User: The target is the flagellar FliJ protein of Helicobacter pullorum.

Target sequence: MLETNFKSILKKQEFLLQARLQLIENTQNAQSLLSQLEESKKIIALQEKILSQSKSQLQNGIININDFISDINRLYLLKLEHNYQEIEALMQIFKIRQNLNEWETLYKDL

Starting nanobody, numbered sequentially along the chain: QVQLQESGGGLVQPGGSLRLSCAASGDLSNIFAVGWYRQAPGHQRELVAVKLSSGVERYTESVKGRFTISRDNARKMVYLQMNSLKPEDTAVYYCNALKLSGSSSEADAYDYWGQGTQVTVSS

The two are predicted to dock like this:
Amino acid sequence: MLETNFKSILKKQEFLLQARLQLIENTQNAQSLLSQLEESKKIIALQEKILSQSKSQLQNGIININDFISDINRLYLLKLEHNYQEIEALMQIFKIRQNLNEWETLYKDL
Amino acid sequence: QVQLQESGGGLVQPGGSLRLSCAASGDLSNIFAVGWYRQAPGHQRELVAVKLSSGVERYTESVKGRFTISRDNARKMVYLQMNSLKPEDTAVYYCNALKLSGSSSEADAYDYWGQGTQVTVSS
Repeated sequence: MLETNFKSILKKQEFLLQARLQLIENTQNAQSLLSQLEESKKIIALQEKILSQSKSQLQNGIININDFISDINRLYLLKLEHNYQEIEALMQIFKIRQNLNEWETLYKDL
Repeated sequence: QVQLQESGGGLVQPGGSLRLSCAASGDLSNIFAVGWYRQAPGHQRELVAVKLSSGVERYTESVKGRFTISRDNARKMVYLQMNSLKPEDTAVYYCNALKLSGSSSEADAYDYWGQGTQVTVSS
């Protein structure tokens, strides 16, 4: 069937385009995650300095315990987000590798 | 282009140690991750250890506490220190680097592999 064969070729080309677009997206996400991880490290280091200052201020009666606990909670949340971003970055390795394999397989079929 | 060459494999007794080395050459800019993978006969290639450019390290469960990945950027080397080796660690070990390149409109990924080095753990 000539029409059926033509539709099959078009479906393969659609898959090739989608595989390429997915690879671009995953690569861009991975690069963004590396940049976000670098910024997150800087923010955590700053918050650690703030927490050290807050501990001294608490000991000297300059701030109350609620202010100190707020600074601890902020550091905890920053570290939790950083850990999540690390896991996402590791997952991008496998997604990119899977996309590379799909791209090469589909390209060979064309 | 990145070229990877492994060395340091060999025969070792259970409980012994080996240090695998991976010499990298070429354009080493924009490396996202380096890693070590292994393949035993009749098995698929599996992750052993990976290190992101951020410094994050991950290990497969069976090697945690025994293996350590490291990277020396000045010497262009990736290492795998393998301690307390077991017979199930017998495999061909491959060095890997994943490079990301391009701008947001032309982003691309390149997956580089070495030739492999045999590690055999046997009494």

Expert: All the structures and binding effects discussed here are computed predictions, not measurements.

User: Should I expect A33G/D111N to leave binding intact, or change it?

Expert: Change it, much for the worse, by prediction. The binder's A33, in CDR1, rests against target I93, and D111, in CDR3, forms a salt bridge with target R97. Glycine removes a methyl group and asparagine a charge. The variant has no reliable pose, and either loss could be responsible.

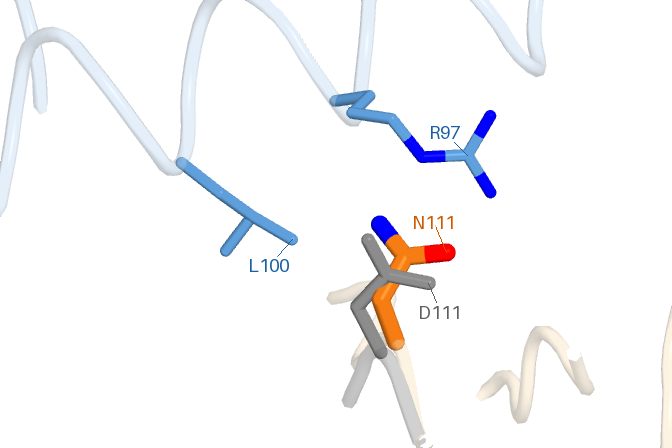
D111N laid onto the earlier pose near target R97 and L100, with the old side chain gray, the new one orange and target residues blue. The close-ups each come from a single predicted structure, whose polar contacts are dashed; the text goes by what most predictions agree on, which may be fewer bonds.

User: Is R58P better, worse, or the same as the starting design?

Expert: About the same, in the model. R58, in CDR2, lies against target L90, while proline makes no consistent contact. Framework residues Y37 and V50 pick up target F94 and L90, while binder F32 loses target A89 and binder L98 loses target I96. These shifts may cancel out. The starting design stays.

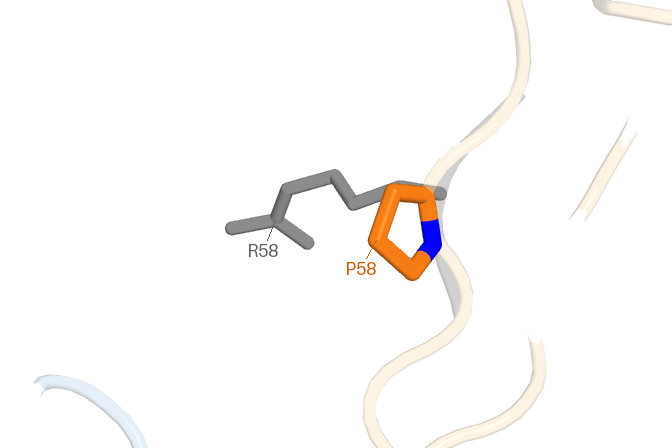
R58P, with the old binder laid onto the new pose and no target residue close enough to draw.

User: With L100R/D111R, is binding tightened or loosened?

Expert: Greatly loosened, the prediction suggests. Binder L100, in CDR3, sits against target T27, A30 and Q31. Arginine brings a charge to that uncharged patch, while R111 puts a positive charge where aspartate paired with target R97. Repulsion is plausible, but no dependable pose emerges to show it.

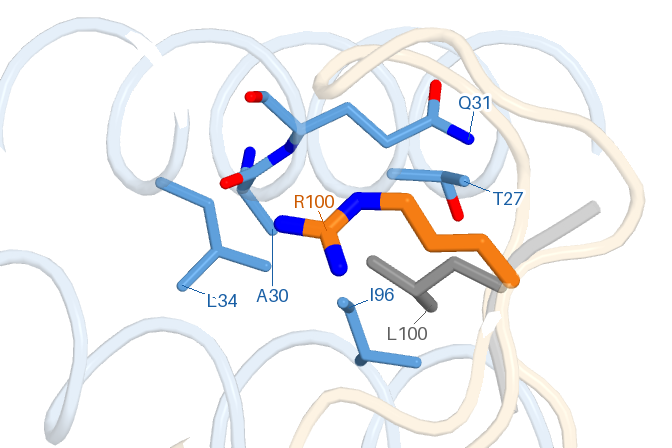
L100R laid onto the earlier pose near target T27, A30 and Q31.

User: Should I expect F32Y/R58P/L100I to change binding?

Expert: Yes, for the better, as modelled. In CDR1, Y32 keeps phenylalanine's contacts with target A30, L34 and I93, loses A89, and adds a hydrogen bond to the A30 backbone. P58 now touches target L90, and I100 keeps target T27 and Q31 but not A30. Binder V50 and S54 gain contacts, while L98, S104 and A107 lose some. Tyrosine's hydroxyl may help, though no mutation can take sole credit. This becomes the best design so far.

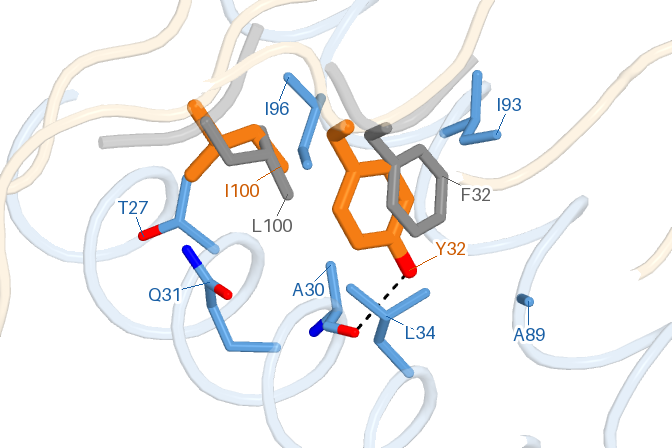
F32Y and L100I with target T27, A30, Q31, L34 and I93.

User: How does S53F/A107Q compare with the best design so far?

Expert: It is predicted to be far worse. S53, in CDR2, only grazes target L34 and E38, and A107, in CDR3, hydrogen bonds through its backbone to target R20. Both replacements are larger and may crowd the interface, but there is no trustworthy pose to confirm that.

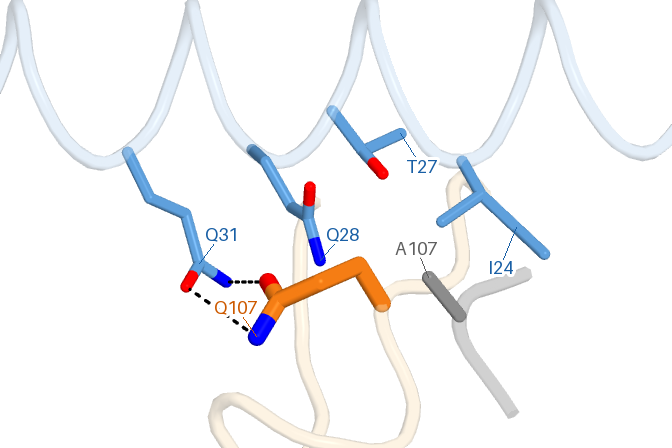
A107Q near target I24, T27, Q28 and Q31.

User: Does D111Y tighten or loosen binding?

Expert: It loosens it sharply, by the look of the prediction. D111 both leans on target R97 and pairs with its charge. With the bulky, neutral tyrosine, the binder finds no convincing pose. As this mutation comes alone, it is direct evidence that the position matters, probably through the salt bridge.

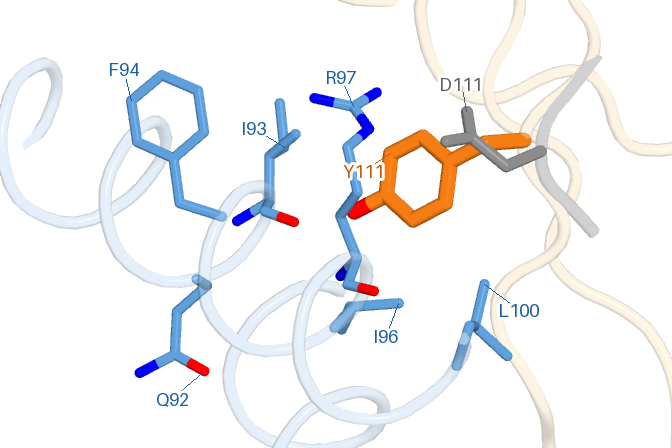
D111Y laid onto the earlier pose near target I93, I96, R97 and L100.

User: Would S103Y leave binding intact, or change it?

Expert: Change it, for the better, in the model. Neither serine nor tyrosine at this CDR3 position makes a lasting contact with the target, so the contacts do not explain the gain. Y103 is carried forward in the best design so far.

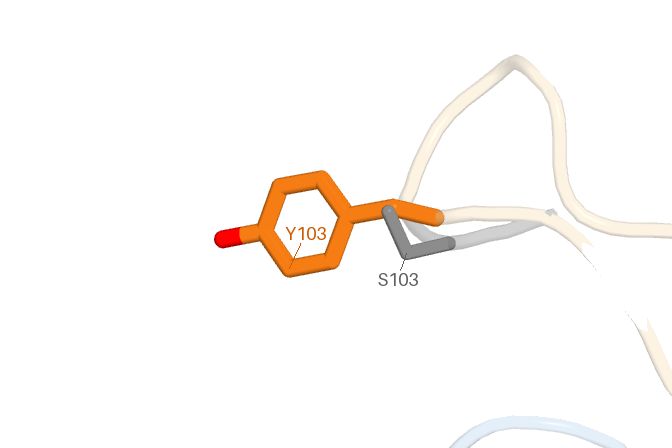
S103Y, with no target residue close enough to draw.

User: Is G102Y/S104Q/A107W better, worse, or the same?

Expert: Far worse, by prediction. In CDR3, position 102 stays clear of the target, and Q104 loses serine's faint contact with target I24 and Q28. W107 spreads over target I24, T27, Q28 and Q31, but the backbone hydrogen bonds from binder positions 105 and 107 to target R20 disappear. Binder E106 gains a salt bridge to R20. The added contacts apparently fail to compensate for disturbing the loop.

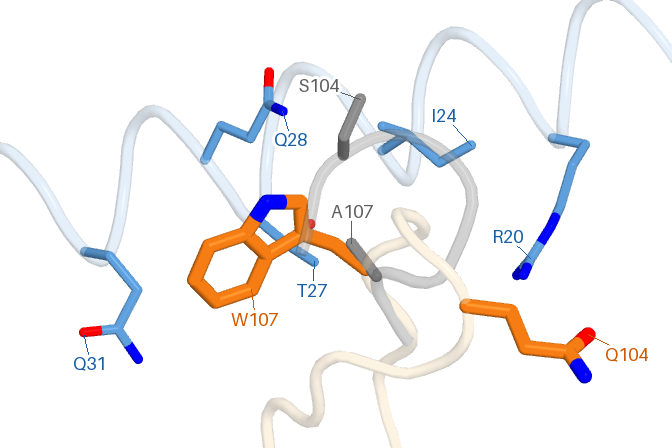
A107W and S104Q with target R20, I24, T27, Q28 and Q31.

User: With A107E/D108Y, is binding tightened or loosened?

Expert: Much loosened, as computed. Both CDR3 residues hold target R20, A107 through its backbone and D108 through a salt bridge. E107 lies against target I24 instead, and Y108 merely brushes R20. Binder S54 also loses target L34 and E38. The weakened hold on R20 is a likely cause, and moving the acid one position along does not restore it.

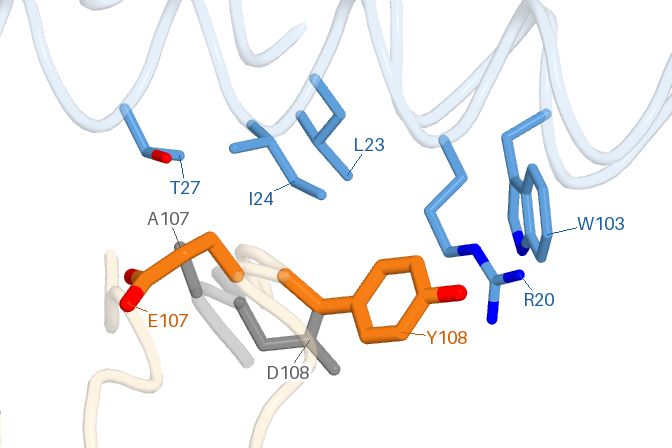
D108Y and A107E with target R20, L23, I24 and T27.

User: Should I expect S105D to change binding?

Expert: No, predicted binding stays about the same. This CDR3 position hydrogen bonds to target R20 through its backbone, and aspartate keeps that bond, which may be why the swap matters little. The new charge forms no salt bridge, and S105 stays.

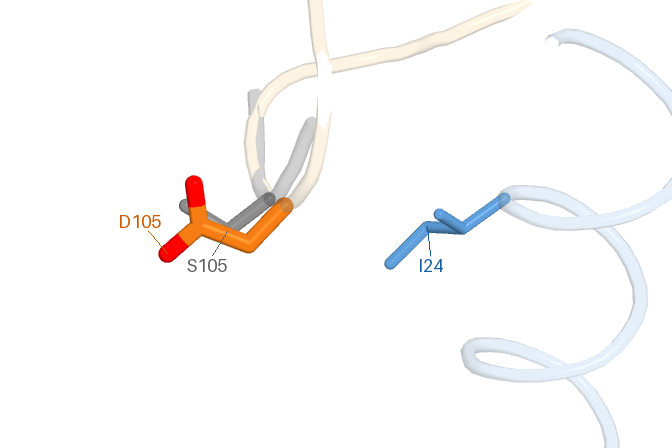
S105D near target I24.

User: Is Y32P/L52I/D111E better or worse than the best design so far?

Expert: Far worse in the model, with no reliable pose. Proline removes the aromatic ring that lies against target A30, L34 and I93. L52, in CDR2, only skims target L34, L37, A89 and I93, and isoleucine changes its branching. E111 keeps the charge that pairs with target R97 but lengthens the side chain. The effects cannot be separated, so glutamate's own suitability remains unknown.

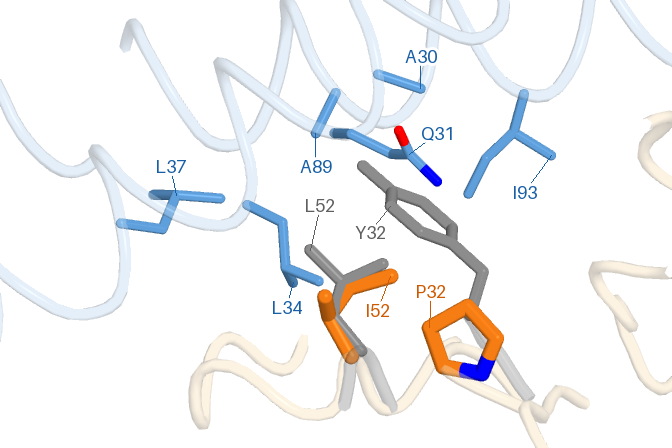
Y32P and L52I laid onto the earlier pose near target A30, L34, A89 and I93.

User: Does L52F/S54Y/D111N tighten or loosen binding?

Expert: It is expected to loosen it greatly, and no credible pose emerges. Aromatic rings replace both L52 and the small S54, which touches target L34 and E38 and hydrogen bonds through its backbone to target K41. They may overcrowd CDR2, but losing the charge opposite target R97 could be enough on its own.

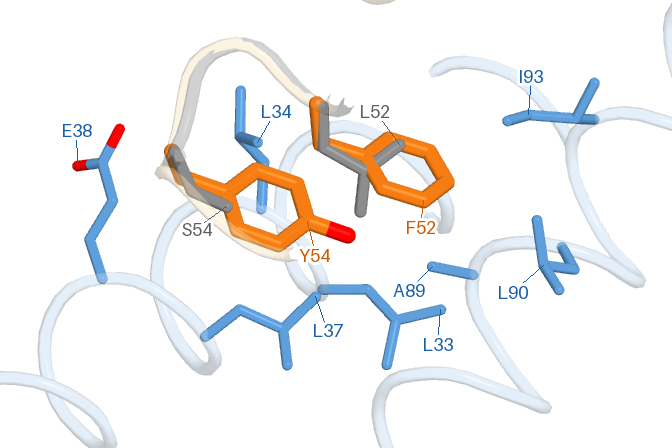
S54Y and L52F laid onto the earlier pose near target L34, L37, E38 and I93.

User: Would E106D/A109N leave binding intact?

Expert: No, it is predicted to get much worse. In CDR3, E106 grazes target R20, whereas D106 grazes target W103. A109 lightly meets target L23, T27, I96 and L100, and N109 has no consistent contact. That mostly hydrophobic patch may not suit a polar amide. Farther off, binder Y32 shifts its hydrogen bond from target A30 to A89, A33 gains target I93, and S54 loses target L34 and E38.

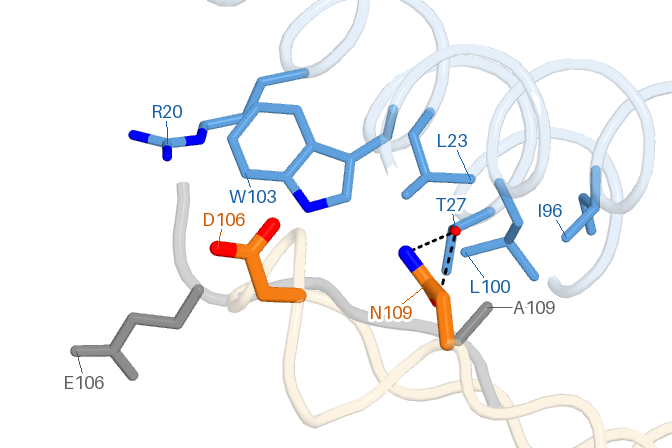
A109N and E106D with target R20, L23, I96, L100 and W103.

User: Is V56Y better, worse, or the same?

Expert: Better, by prediction. V56, in CDR2, touches target L37, K41 and E86, whereas tyrosine lies against E86 and L90. Binder A33 gains target I93 and L52 gains target A89, while S54 loses target L34 and E38. Binder Y32 shifts its hydrogen bond to the A89 backbone, though that also happens with E106D/A109N and so is no sign of improvement by itself. The ring may seat CDR2 better on the helix bearing L90. Y56 joins the best design so far.

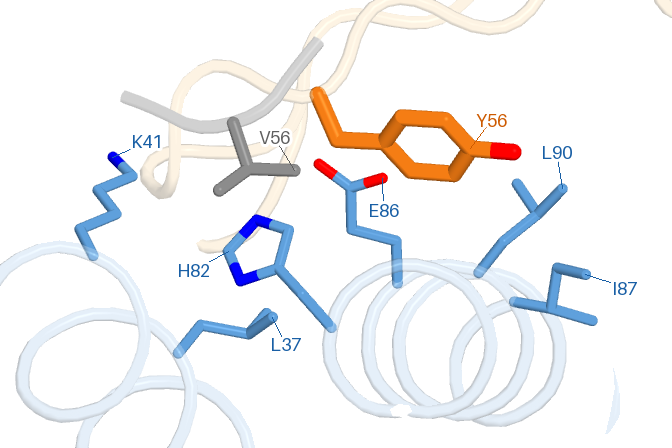
V56Y with target L37, K41, E86 and L90.

User: With G102P, is binding tightened or loosened?

Expert: Loosened a great deal, in the model. Glycine and proline alike only brush target Q31. Binder S101 even gains a backbone hydrogen bond to Q31, and A107 a contact with target I24, so the contacts do not explain the drop. CDR3 may need a backbone shape that glycine allows and proline forbids.

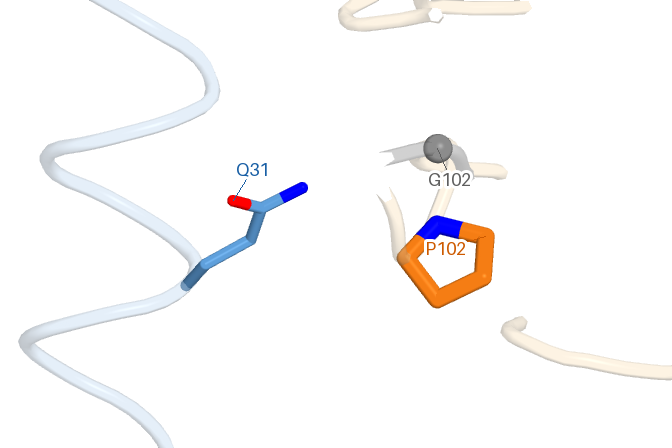
G102P near target Q31, with the old binder laid onto the new pose.

User: Should I expect L52V/S104L/D111L to change binding?

Expert: Yes, much for the worse, as computed, and no dependable pose remains. Valine shortens a side chain that now meets target A89, L90 and I93. L104 adds hydrophobic bulk where serine's backbone hydrogen bonds to target Q28. L111 cannot pair with target R97, which is a likely contributor, though it is not isolated here.

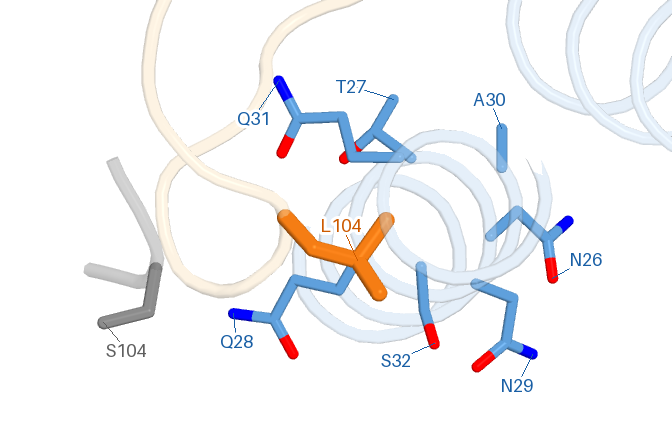
S104L laid onto the earlier pose near target T27, Q28 and Q31.

User: How does S54P/Y56N compare with the best design so far?

Expert: It is predicted to be far worse. P54 keeps the backbone hydrogen bond to target K41 but trades target L37 for E38. N56 touches target L37 and E86 and hydrogen bonds to target H82 and E86, yet gives up L90. Binder L52 loses target A89 and L90, and A33 loses target I93, while Y37 gains target F94. The new polar bonds seem not to repay the lost hydrophobic contact, although proline may also strain CDR2.

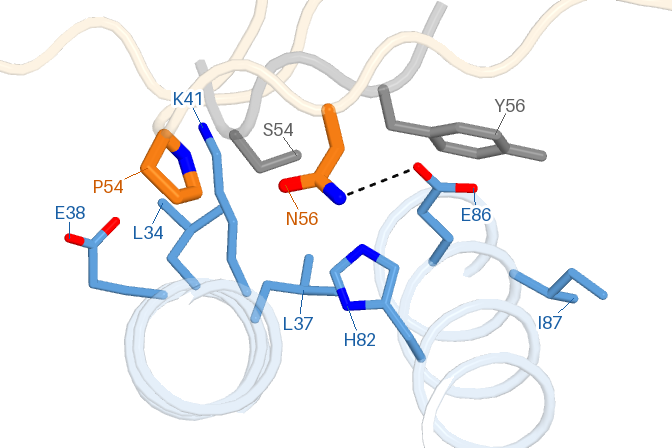
Y56N and S54P with target L37, E38, K41, H82 and E86.

User: Does S54T/S104A/D111I tighten or loosen binding?

Expert: It loosens it severely, by the look of the model, leaving no convincing pose. The serines make backbone hydrogen bonds to target K41 and Q28, which threonine and alanine could in principle keep. Isoleucine cannot keep the salt bridge to target R97, so it is the main suspect, without being proven the cause.

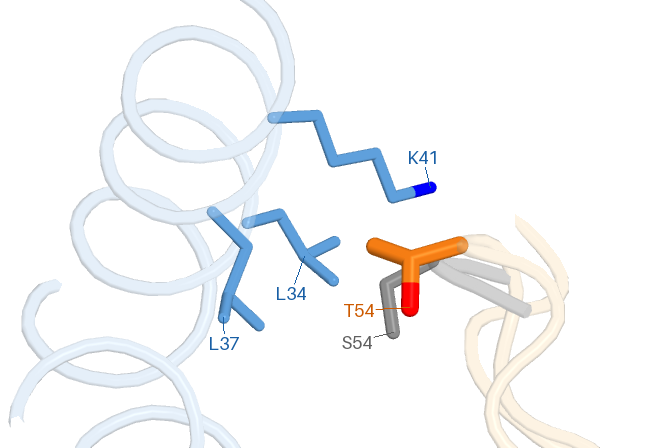
S54T laid onto the earlier pose near target L34, L37 and K41.

User: Would L52I/I100L leave binding intact, or change it?

Expert: Change it, for the better, by prediction. I52 meets the same target residues as leucine, A89, L90 and I93. Binder position 100 returns to its original leucine and still touches target T27, Q31 and I96. Binder A107 gains target T27. The altered branching may give a closer fit, but it is unclear which mutation helps. The result also suggests that L52I was not the main problem in Y32P/L52I/D111E. Both mutations are kept.

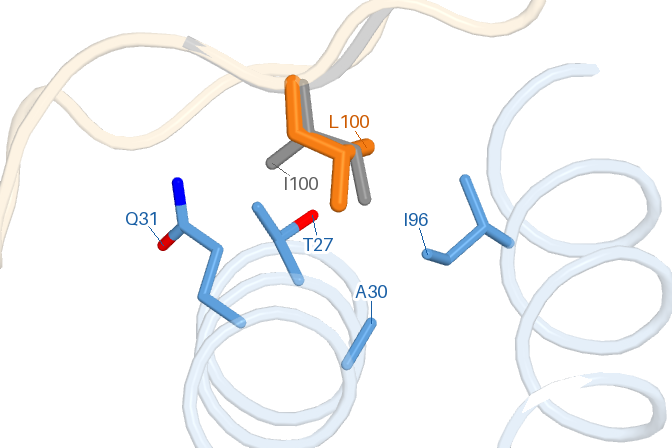
I100L with target T27, A30, Q31 and I96.

User: Which design is best overall?

Expert: This last one, which carries F32Y/L52I/V56Y/R58P/S103Y relative to the start. It is predicted to bind far better than the starting design, with a confidently modelled interface.

Final sequence: QVQLQESGGGLVQPGGSLRLSCAASGDLSNIYAVGWYRQAPGHQRELVAVKISSGYEPYTESVKGRFTISRDNARKMVYLQMNSLKPEDTAVYYCNALKLSGYSSEADAYDYWGQGTQVTVSS

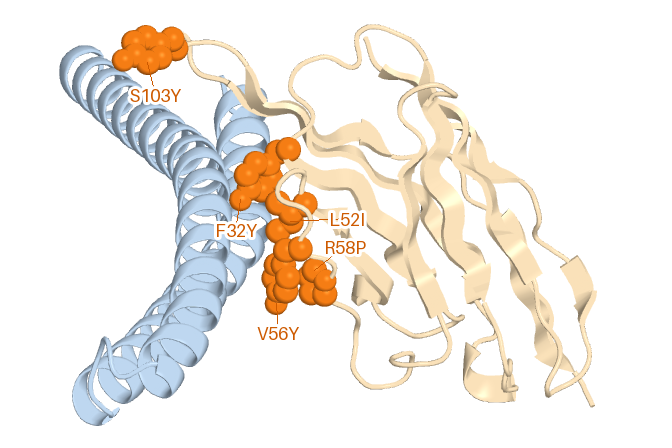
The final complex, with the target pale blue, the binder pale orange and the side chains that differ from the start as orange spheres.

User: What does this target want from a binder?

Expert: The predictions favor a hydrophobic center with acidic partners for two arginines on the target's helices. Target R97 pairs with binder D111, takes hydrogen bonds from Y37 and N96, and rests against W113. Every variant replacing D111 fares far worse, though only D111Y tests it alone. Target R20 pairs with binder D108 and bonds to the backbone at 105 and 107.

Target A89, L90, I93 and I96 suit nonpolar and aromatic partners, supplied by binder Y32, A33, I52, P58 and L98. Binder Y32 also hydrogen bonds to the target backbone, and binder L100 covers target T27 and Q31. Tyrosine is favored at binder 56, beside target E86, and at binder 103, for reasons the contacts do not reveal.

The predictions argue against replacing binder D111 or putting proline at 102. Less certainly, since the mutations come in groups, they disfavor losing D108 or the ring at 32, and enlarging binder S53, S54, A107 or A109. Extra contacts are no guarantee of better predicted binding when they come at the cost of the hold on either arginine or the hydrophobic center.